# Stepwise edits to a minibinder against Group-specific protein

Target, Group-specific protein: MRKVINLSDERKTKMELLKRKSRRANLVKELNFMTLTEEPFLDIEDNDLFCKNVFSLLNTWENKVQLQGDSYKEHIQKSIQVLKETIDTLEIAPKQGRQLFFRGNEIEAVLVNVDEVFSHLHKIIELTKFSVGYGDFILVSENFNFGFCIERTEYYYELSVWGIS

Starting minibinder: SDADFSPEDLQLLEEIGADDSLSVSEAVRRARELLGGRTDPAAQQLVIQVAGDARFQRRKLEQSMTPEELEARRAALRQ

Predicted complex (target, then binder):
Amino acid sequence: MRKVINLSDERKTKMELLKRKSRRANLVKELNFMTLTEEPFLDIEDNDLFCKNVFSLLNTWENKVQLQGDSYKEHIQKSIQVLKETIDTLEIAPKQGRQLFFRGNEIEAVLVNVDEVFSHLHKIIELTKFSVGYGDFILVSENFNFGFCIERTEYYYELSVWGIS
Amino acid sequence: SDADFSPEDLQLLEEIGADDSLSVSEAVRRARELLGGRTDPAAQQLVIQVAGDARFQRRKLEQSMTPEELEARRAALRQ
């Protein structure tokens, strides 16, 4: 790991941090239908560590359900239907979790009320860009004891759900 | 659990997970080679962390790709 930074790279790094702060502010505006806390984001390093831990957990999750279809559009529609059906069967869910949003080559883990995600599922699906096939739907509690995730793979989508009983 | 691993090896593992030219499978393979093929829980935990880091880097890169573009990129990285 090299730590040497020249002045041009330092200026680019500061520019990217400012752009990320602007995108975070815009995301809060896009989420105006939700009740967000005063600090819904993690510091950038903590945010990225949280996201890395989510993907590490998903890499080892053994109870994934593969969603099949003849096209990625069918996969998306089946995934949305499965999300809706799974929500209807939930017995236990945490009050809060972190919904991942993909913006500007970054992933933001936003603290949200889980019941509001479920109530506004269609809008969350649109804002995560899952509905057009460019991202994943990932909702995970901060202690990782609950997850409600659909990930895009090469050919299909995979459902991972835990902590609902 | 890190008692068996040098700081230098841990740094190299971090670099493997952050290398966006590697597929997740290739990152895992390199991590296992660095760890001497060990299969004990401590070594497996480090391999899992490298896989998670690699997947995080892939998702950041792939978030604007269509499924067709994603398939082509993964095929190129794998082969």
């Amino acid at each position: 790991m090299r730590k040497v930074i020249n002045l041009s790279d330092e200026r680019k790094t500061k520019m990217e941090l400012l752009k990320r702060k602007s995108r975070r502010a815009n995301l809060v505006k896009e989420l105006n239908f939700m009740t967000l806390t005063e600090e819904p984001f993690l510091d950038i390093e903590d945010n990225d560590l949280f996201c890395k831990n989510v993907f590490s957990l998903l890499n080892t999750w053994e109870n994934k359900v593969q969603l099949q279809g003849d096209s990625y559009k069918e996969h998306i529609q089946k995934s949305i239907q499965v999300l809706k059906e799974t929500i209807d069967t939930l017995e236990i869910a945490p009050k809060q979790g972190r919904q991942l949003f993909f913006r500007g080559n970054e992933i933001e883990a936003v603290l949200v009320n889980v019941d509001e995600v479920f109530s506004h599922l269609h809008k969350i699906i649109e804002l995560t860009k899952f509905s057009v096939g460019y991202g994943d739907f990932i909702l995970v509690s901060e202690n990782f004891n609950f997850g409600f995730c659909i990930e895009r793979t090469e050919y299909y989508y995979e459902l991972s759900v835990w902590g609902i009983s | 659990s890190d008692a068996d691993f040098s700081p230098e090896d841990l740094q190299l593992l971090e670099e493997i997970g952050a290398d966006d030219s590697l597929s997740v499978s290739e990152a895992v393979r390199r991590a296992r080679e660095l760890l001497g093929g060990r299969t004990d829980p401590a070594a497996q935990q480090l391999v899992i962390q490298v896989a998670g880091d690699a997947r995080f880097q892939r998702r950041k890169l792939e978030q604007s790709m269509t499924p067709e573009e994603l398939e082509a990129r993964r095929a190129a990285l794998r082969q």

All structures and changes in binding described here are computed from modelled interfaces rather than measured.

## Step 1: Glu62→Gln

In the binder's third helix, Glu62 makes a backbone hydrogen bond to target Arg152. With glutamine in its place, computed binding is essentially unchanged. Gln62 only grazes target Tyr134 and Arg152, while binder Gln63 and Pro67 lose contact with target Asn105 and Tyr72, respectively. The negative charge seems dispensable in this setting, and the starting design remains the running best.

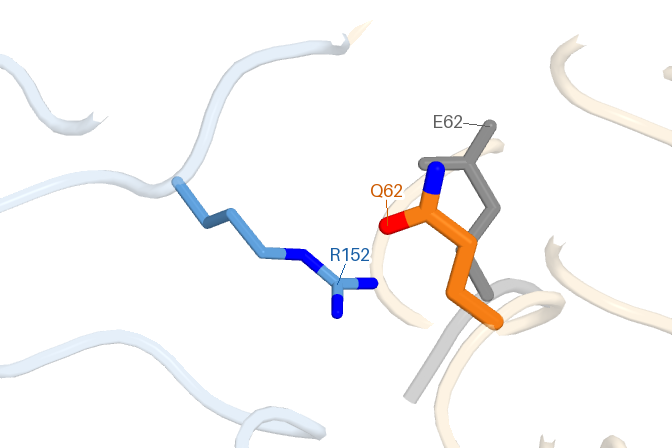
Glu62→Gln beside target Arg152, with the old side chain in gray, the new one in orange and target residues in blue. Dashes in these pictures mark polar contacts in a single prediction; the discussion ignores those that don't recur across predictions.

## Step 2: Phe56→Ala

Binder Phe56, also in helix 3, nestles among target Asp48, Cys51, Lys52, Phe55 and Ile107. Cutting it back to alanine sends computed binding sharply down. The model no longer places the binder reliably, probably because a methyl group leaves most of the ring's space empty. Phe56 stays.

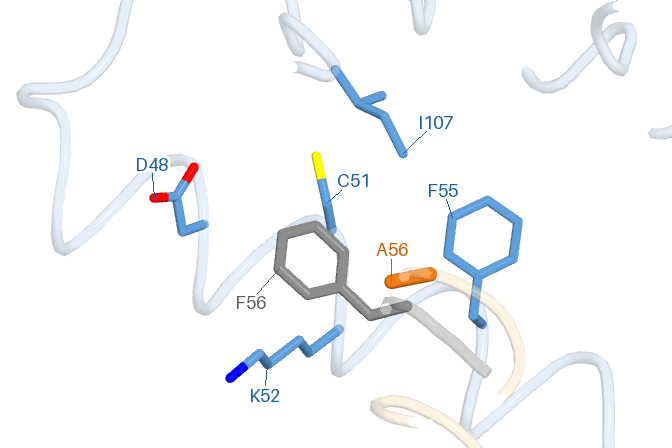
Phe56→Ala with target Asp48, Cys51, Lys52, Phe55 and Ile107.

## Step 3: Phe56→Arg

Arginine now replaces the same ring, which lies between target residues 48 to 55 and Ile107. Computed binding goes down, and the edit is dropped. No dependable arrangement of the complex emerges. A flexible, charged side chain is presumably a poor match for target Cys51, Phe55 and Ile107, even with Asp48 nearby.

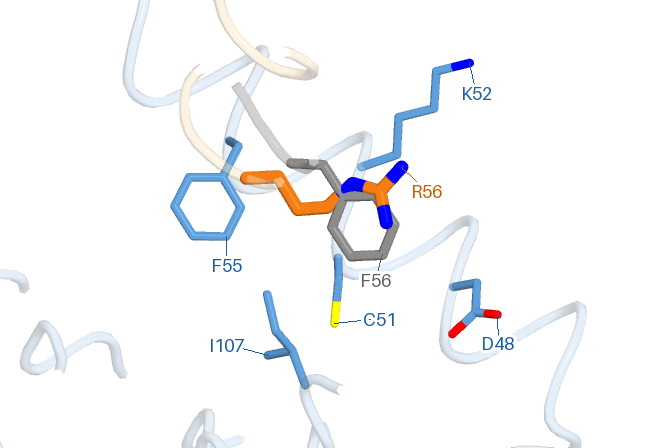
Phe56→Arg with target Asp48, Cys51, Lys52, Phe55 and Ile107.

## Step 4: Arg59→Pro

Binder Arg59, in helix 3, rests against target Phe55, forms salt bridges with Asp136 and Glu151, and hydrogen-bonds to the backbone of Arg152. With proline here, computed binding goes down. The binder's placement becomes uncertain. Proline cannot supply those polar interactions and may also distort the helix, so arginine is retained.

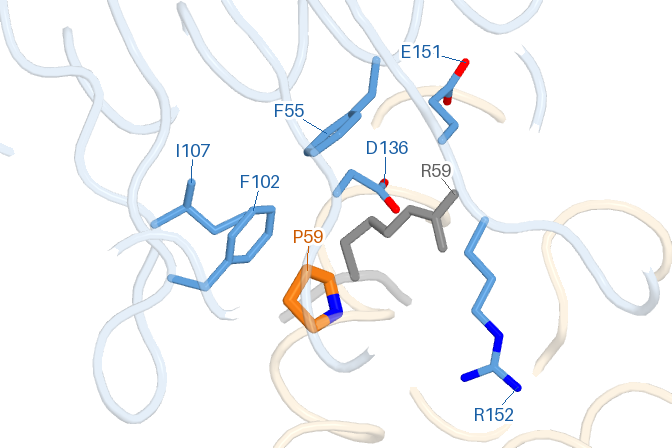
Arg59→Pro with target Phe55, Phe102, Ile107, Asp136, Glu151 and Arg152.

## Step 5: Gln11→Tyr

Gln11 lies in the binder's first helix and has no persistent contact with the target. Swapping it for tyrosine leaves computed binding about level. The ring finds no steady partner either, which probably explains the indifference, and the edit is not kept.

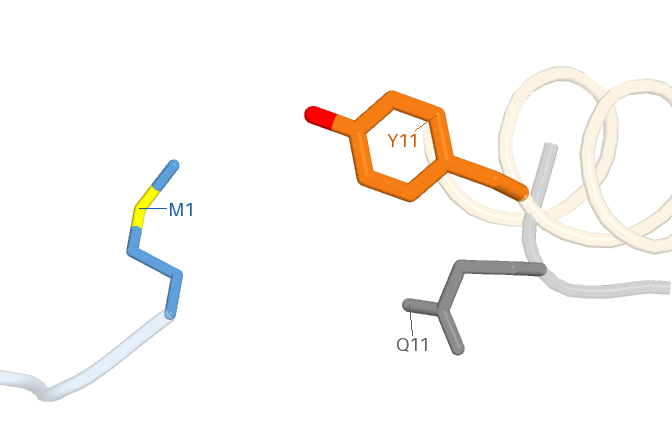
Gln11→Tyr with target Met1.

## Step 6: Phe56→Tyr

This edit adds a hydroxyl to the binder ring that contacts target Asp48, Cys51, Lys52, Phe55 and Ile107. Relative to the running best, computed binding goes down. Tyr56 keeps these neighbours except Asp48, and binder Gln63 picks up target Arg103. The site appears to accommodate the extra polar group poorly, and phenylalanine remains.

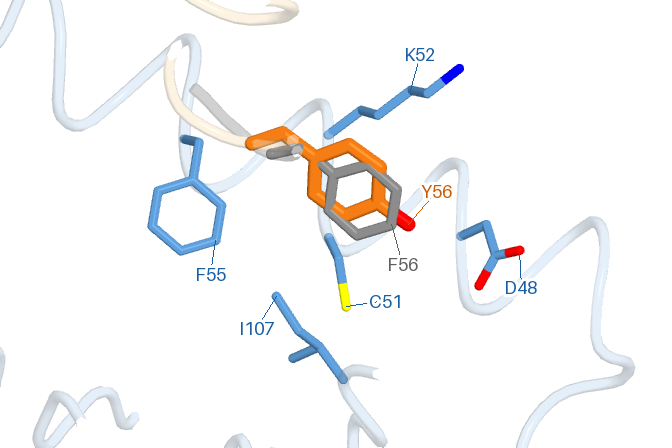
Phe56→Tyr with target Asp48, Cys51, Lys52, Phe55 and Ile107.

## Step 7: Phe56→His

Histidine takes the place of binder Phe56 against target Cys51, Phe55, Ile107 and their neighbours. Computed binding goes down steeply, and the edit is discarded. The model cannot settle on a complex. A smaller, more polar ring probably fails to reproduce phenylalanine's hydrophobic fit.

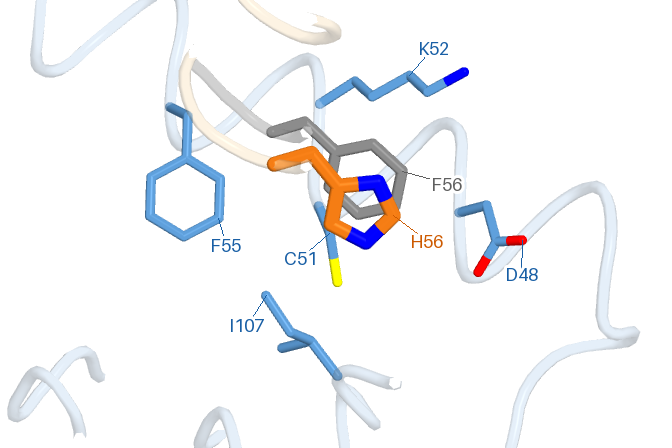
Phe56→His with target Asp48, Cys51, Lys52, Phe55 and Ile107.

## Step 8: Gln49→Val

Binder Gln49, in helix 3, only brushes target Ser56. Changing it to valine makes no appreciable difference to computed binding. Val49 touches the serine just as lightly, suggesting a peripheral position, and the running best is unaltered.

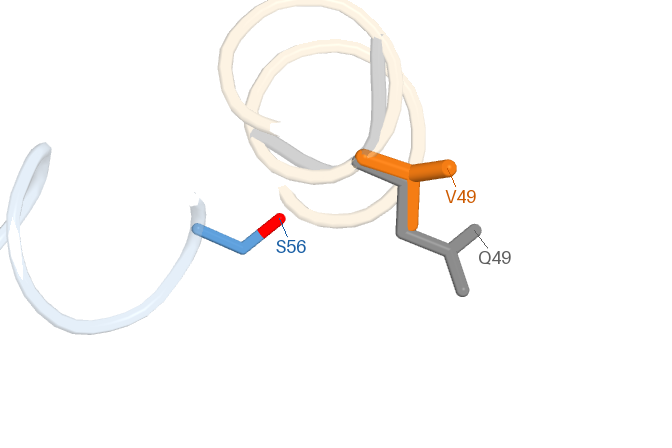
Gln49→Val beside target Ser56.

## Step 9: Phe56→Trp

Tryptophan brings a larger ring system to the spot where binder Phe56 meets target Asp48, Cys51, Lys52, Phe55 and Ile107. Computed binding goes down, so Phe56 is kept. The predicted docking is unreliable, perhaps because the indole is too bulky. Together, the variants suggest that this site selects for both size and nonpolar character.

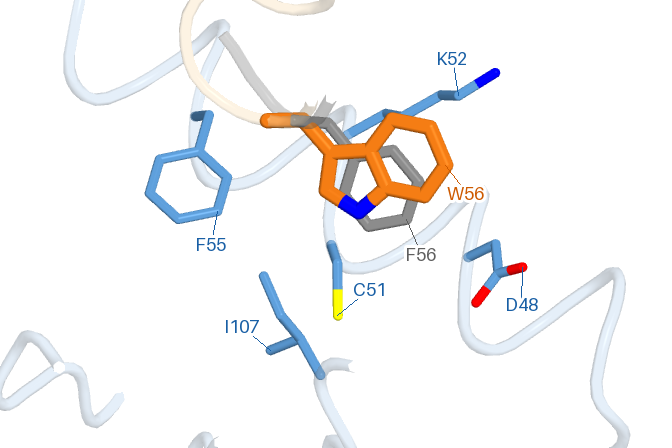
Phe56→Trp with target Asp48, Cys51, Lys52, Phe55 and Ile107.

## Step 10: Gly52→Tyr

Binder Gly52, in helix 3, lightly touches target Lys52, Phe55, Ser56 and Asn59. When it becomes tyrosine, computed binding goes down by a wide margin. No trustworthy complex is predicted. Glycine probably lets the binder and target helices approach closely, leaving no room for an aromatic ring, and it is retained.

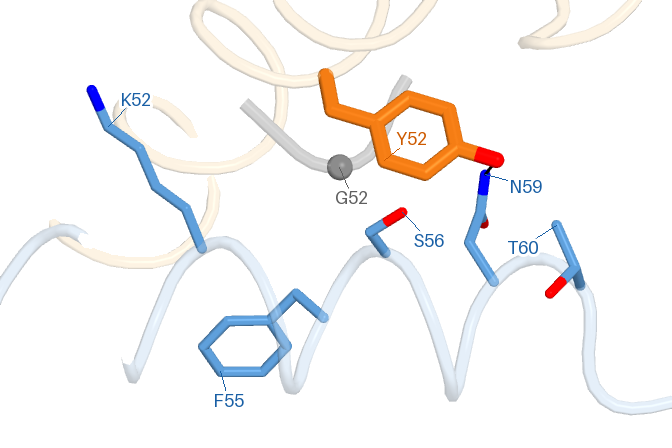
Gly52→Tyr with target Lys52, Phe55, Ser56, Asn59 and Thr60.

## Step 11: Pro67→His

Pro67, in the binder's fourth helix, leans against target Tyr72. With histidine there, computed binding goes up sharply, and this design becomes the running best.

His67 keeps the Tyr72 contact and adds a backbone hydrogen bond to target Tyr134. Binder Arg59 gains contact with target Phe102, while binder Gln63 reaches target Arg103 and hydrogen-bonds to the Gly104 backbone. Binder Glu62 and Leu70 give up their interactions with target Arg152. Removing proline frees a backbone NH and relaxes the local geometry, which may let the binder settle better against the target's loops.

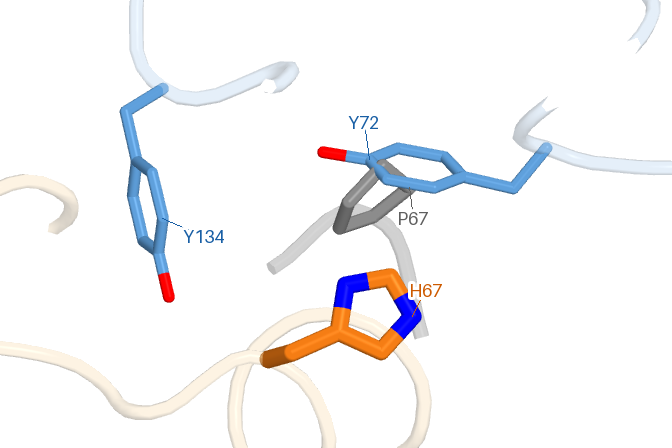
Pro67→His with target Tyr72 and Tyr134, the old binder overlaid on the new pose.

## Step 12: Gln63→Ala

In the running best, binder Gln63 of helix 3 lies against target Phe102, Arg103 and Asn105 and hydrogen-bonds to the backbone from Arg103 through Glu106. On truncation to alanine, computed binding goes far down.

Ala63 retains only Phe102. Binder Ile48, Met65 and Arg78 also lose interactions with target Ser56, Tyr134 and Glu154, respectively. The glutamine amide probably anchors the binder to this target turn, and it stays.

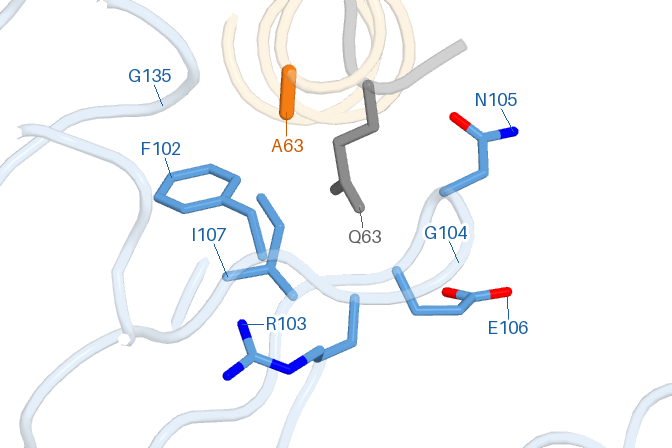
Gln63→Ala with target Phe102 through Ile107 and Gly135.

## Step 13: Arg55→Lys

Binder Arg55, in helix 3, contacts target Phe55 and Asn59 and forms a salt bridge with Glu151, but sits near the like charge of target Lys64. Substituting lysine makes computed binding go up, and the edit joins His67 in the running best.

Lys55 keeps Phe55 and the salt bridge, leaves Asn59 and is no longer close to Lys64. Binder Leu70 now touches target Tyr134, and binder Arg74 hydrogen-bonds to the target Gly133 backbone. The shorter side chain plausibly preserves the attraction while easing the repulsion.

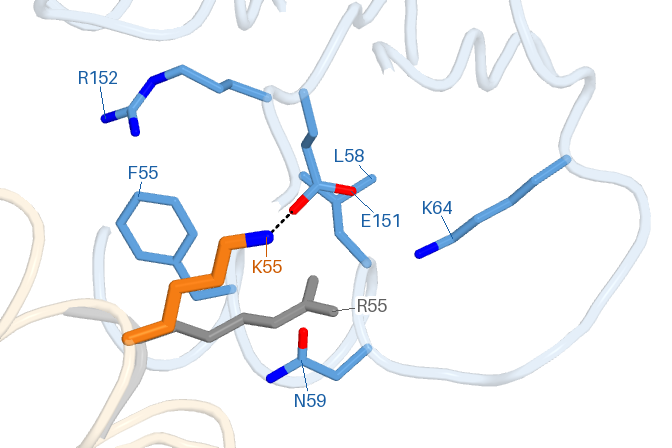
Arg55→Lys with target Phe55, Leu58, Asn59, Lys64, Glu151 and Arg152.

## Step 14: Gln63→Glu

Glutamate replaces the binder glutamine that hydrogen-bonds to the target backbone from Arg103 to Glu106. Computed binding goes down heavily, and the edit is set aside.

Glu63 still touches target Phe102 and forms a salt bridge with Lys129, but the backbone hydrogen bonds vanish, as does one between binder Arg78 and target Tyr155. Like alanine, glutamate lacks a side-chain hydrogen-bond donor, and the new ion pair apparently cannot compensate.

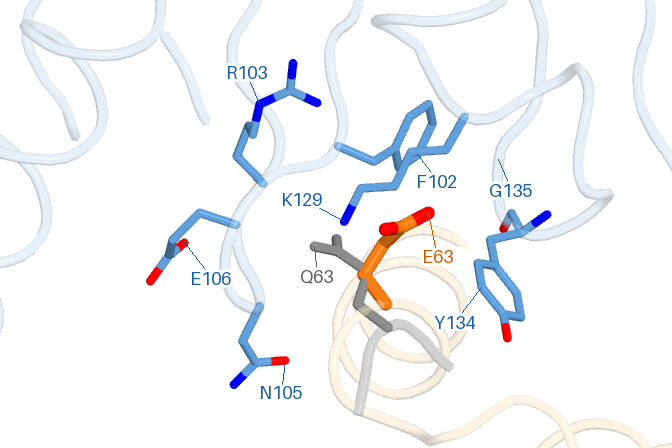
Gln63→Glu with target Phe102, Arg103, Asn105, Glu106, Lys129, Tyr134 and Gly135.

## Step 15: Glu62→Val

Binder Glu62 now makes only glancing contact with target Tyr134. With valine at this position, computed binding goes down a long way, so glutamate stays.

Val62 skims target Tyr134 and Arg152. Binder Leu70 and Arg74 gain contacts with target Arg152 and Thr153, respectively, but binder Arg59 loses target Phe102, binder Gln63 loses its Arg103 contact and Gly104 hydrogen bond, and binder Lys55 approaches target Lys64. The cost seems to come from a shift across the interface.

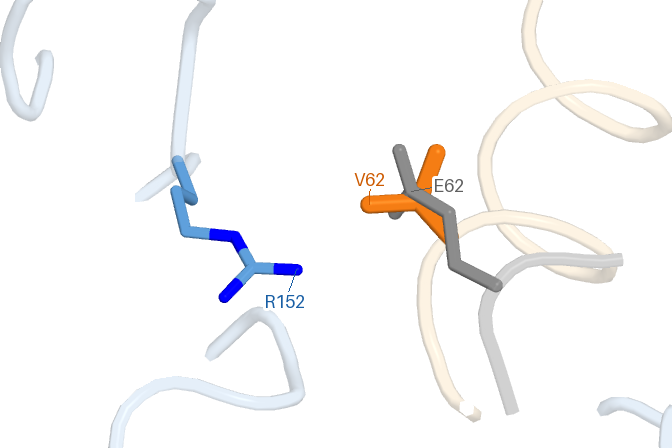
Glu62→Val beside target Arg152.

## Step 16: Arg59→Tyr

In the running best, binder Arg59 lies along target Phe55 and Phe102, pairs with the charge of Asp136 and hydrogen-bonds to the Arg152 backbone. Exchanging it for tyrosine drives computed binding sharply down, and the edit is dropped.

Tyr59 touches both phenylalanines and target Ile107 and hydrogen-bonds to Asp136, but the salt bridge and the Arg152 bond are gone. Binder Gln63 trades target Arg103 and Gly104 for Lys129 and Tyr134. As with proline, losing the charged, hydrogen-bonding tip is a likely cause.

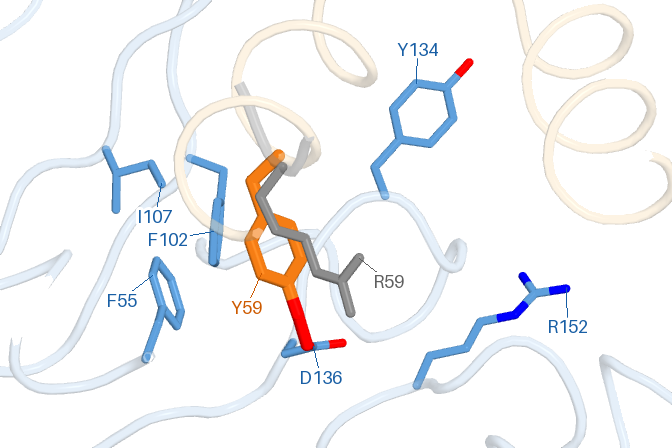
Arg59→Tyr with target Phe55, Phe102, Ile107, Tyr134, Asp136 and Arg152.

## Step 17: Gly17→Ala

Gly17, in the binder's first helix, has no lasting contact with the target. With alanine there, computed binding goes up, and the edit is carried forward alongside Lys55 and His67.

Ala17 also stays clear of the target, and the only change noted at the interface is that binder Arg59 leaves target Phe55. The contacts do not explain the gain, though alanine may steady the binder's own fold.

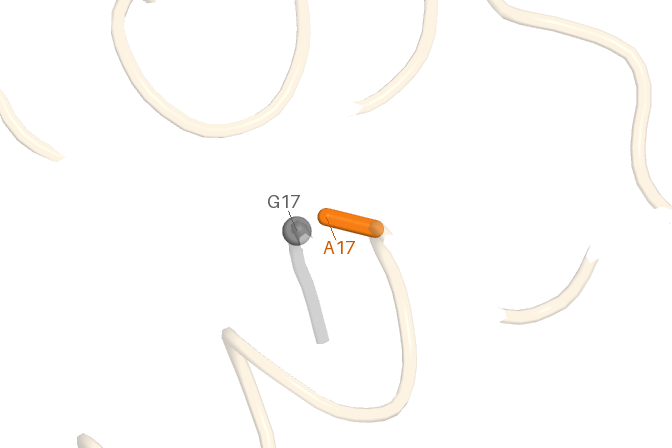
Gly17→Ala, with no target residue close enough to be drawn.

## Step 18: Glu62→Ala

Alanine replaces binder Glu62, which still just grazes target Tyr134. Computed binding goes down substantially, and the running best stands.

Ala62 keeps that faint contact. Binder Ala51 and Lys55 gain hydrogen bonds to target Asn59, but Lys55 again nears target Lys64, binder Ile48 loses target Ser56, and binder Met65 loses its backbone bond to target Tyr134. Since glutamine is tolerated in the starting design, a long polar side chain may help keep the binder aligned, although the residue's own contacts do not show how.

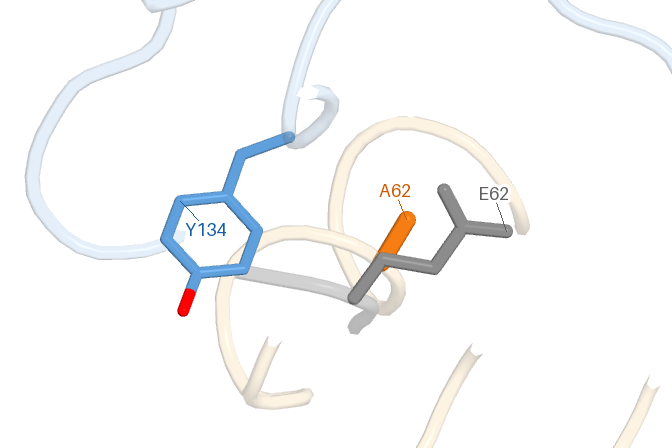
Glu62→Ala beside target Tyr134.

## The overall best design

The best design combines Gly17→Ala, Arg55→Lys and Pro67→His. Its computed binding is far above that of the starting design, and its interface is predicted with confidence.

Final sequence: SDADFSPEDLQLLEEIAADDSLSVSEAVRRARELLGGRTDPAAQQLVIQVAGDAKFQRRKLEQSMTHEELEARRAALRQ

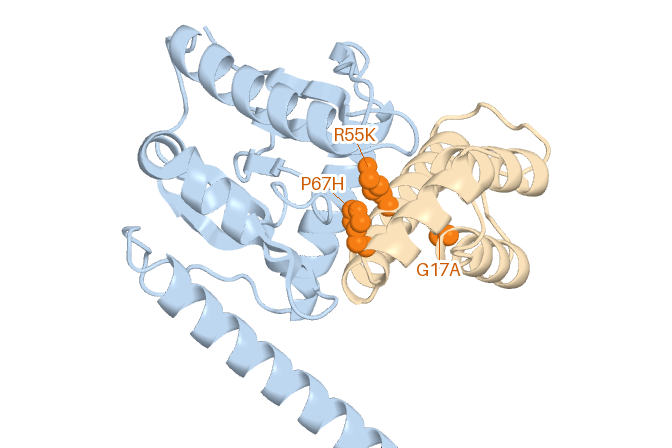
The whole final complex, with the target in pale blue, the binder in pale orange and side chains that differ from the start as orange spheres.

## What the target wants from a binder

The predictions favor an interface carried by binder helix 3. Position 56 suits phenylalanine, seated against target Cys51, Phe55 and Ile107. Position 59 suits arginine, paired with target Asp136 and the Arg152 backbone, and position 63 suits glutamine, whose amide engages the target backbone from Arg103 to Glu106. At position 55, lysine is favored over arginine, reaching target Glu151 while avoiding Lys64. Binder Ile48 and Lys60, both left unedited, add contact with target Ser56 and Thr60 and a salt bridge to target Glu106, respectively.

Helix 4 extends the modelled interface along target Tyr134, Arg152, Glu154 and Tyr155, with histidine favored over proline at binder position 67. Away from the target, alanine is preferred to glycine at position 17.

The predictions argue against bulk at binder position 52, smaller, larger or more polar replacements at 56, loss of the charge at 59 or the amide at 63, and short nonpolar side chains at 62, however slight its contact appears.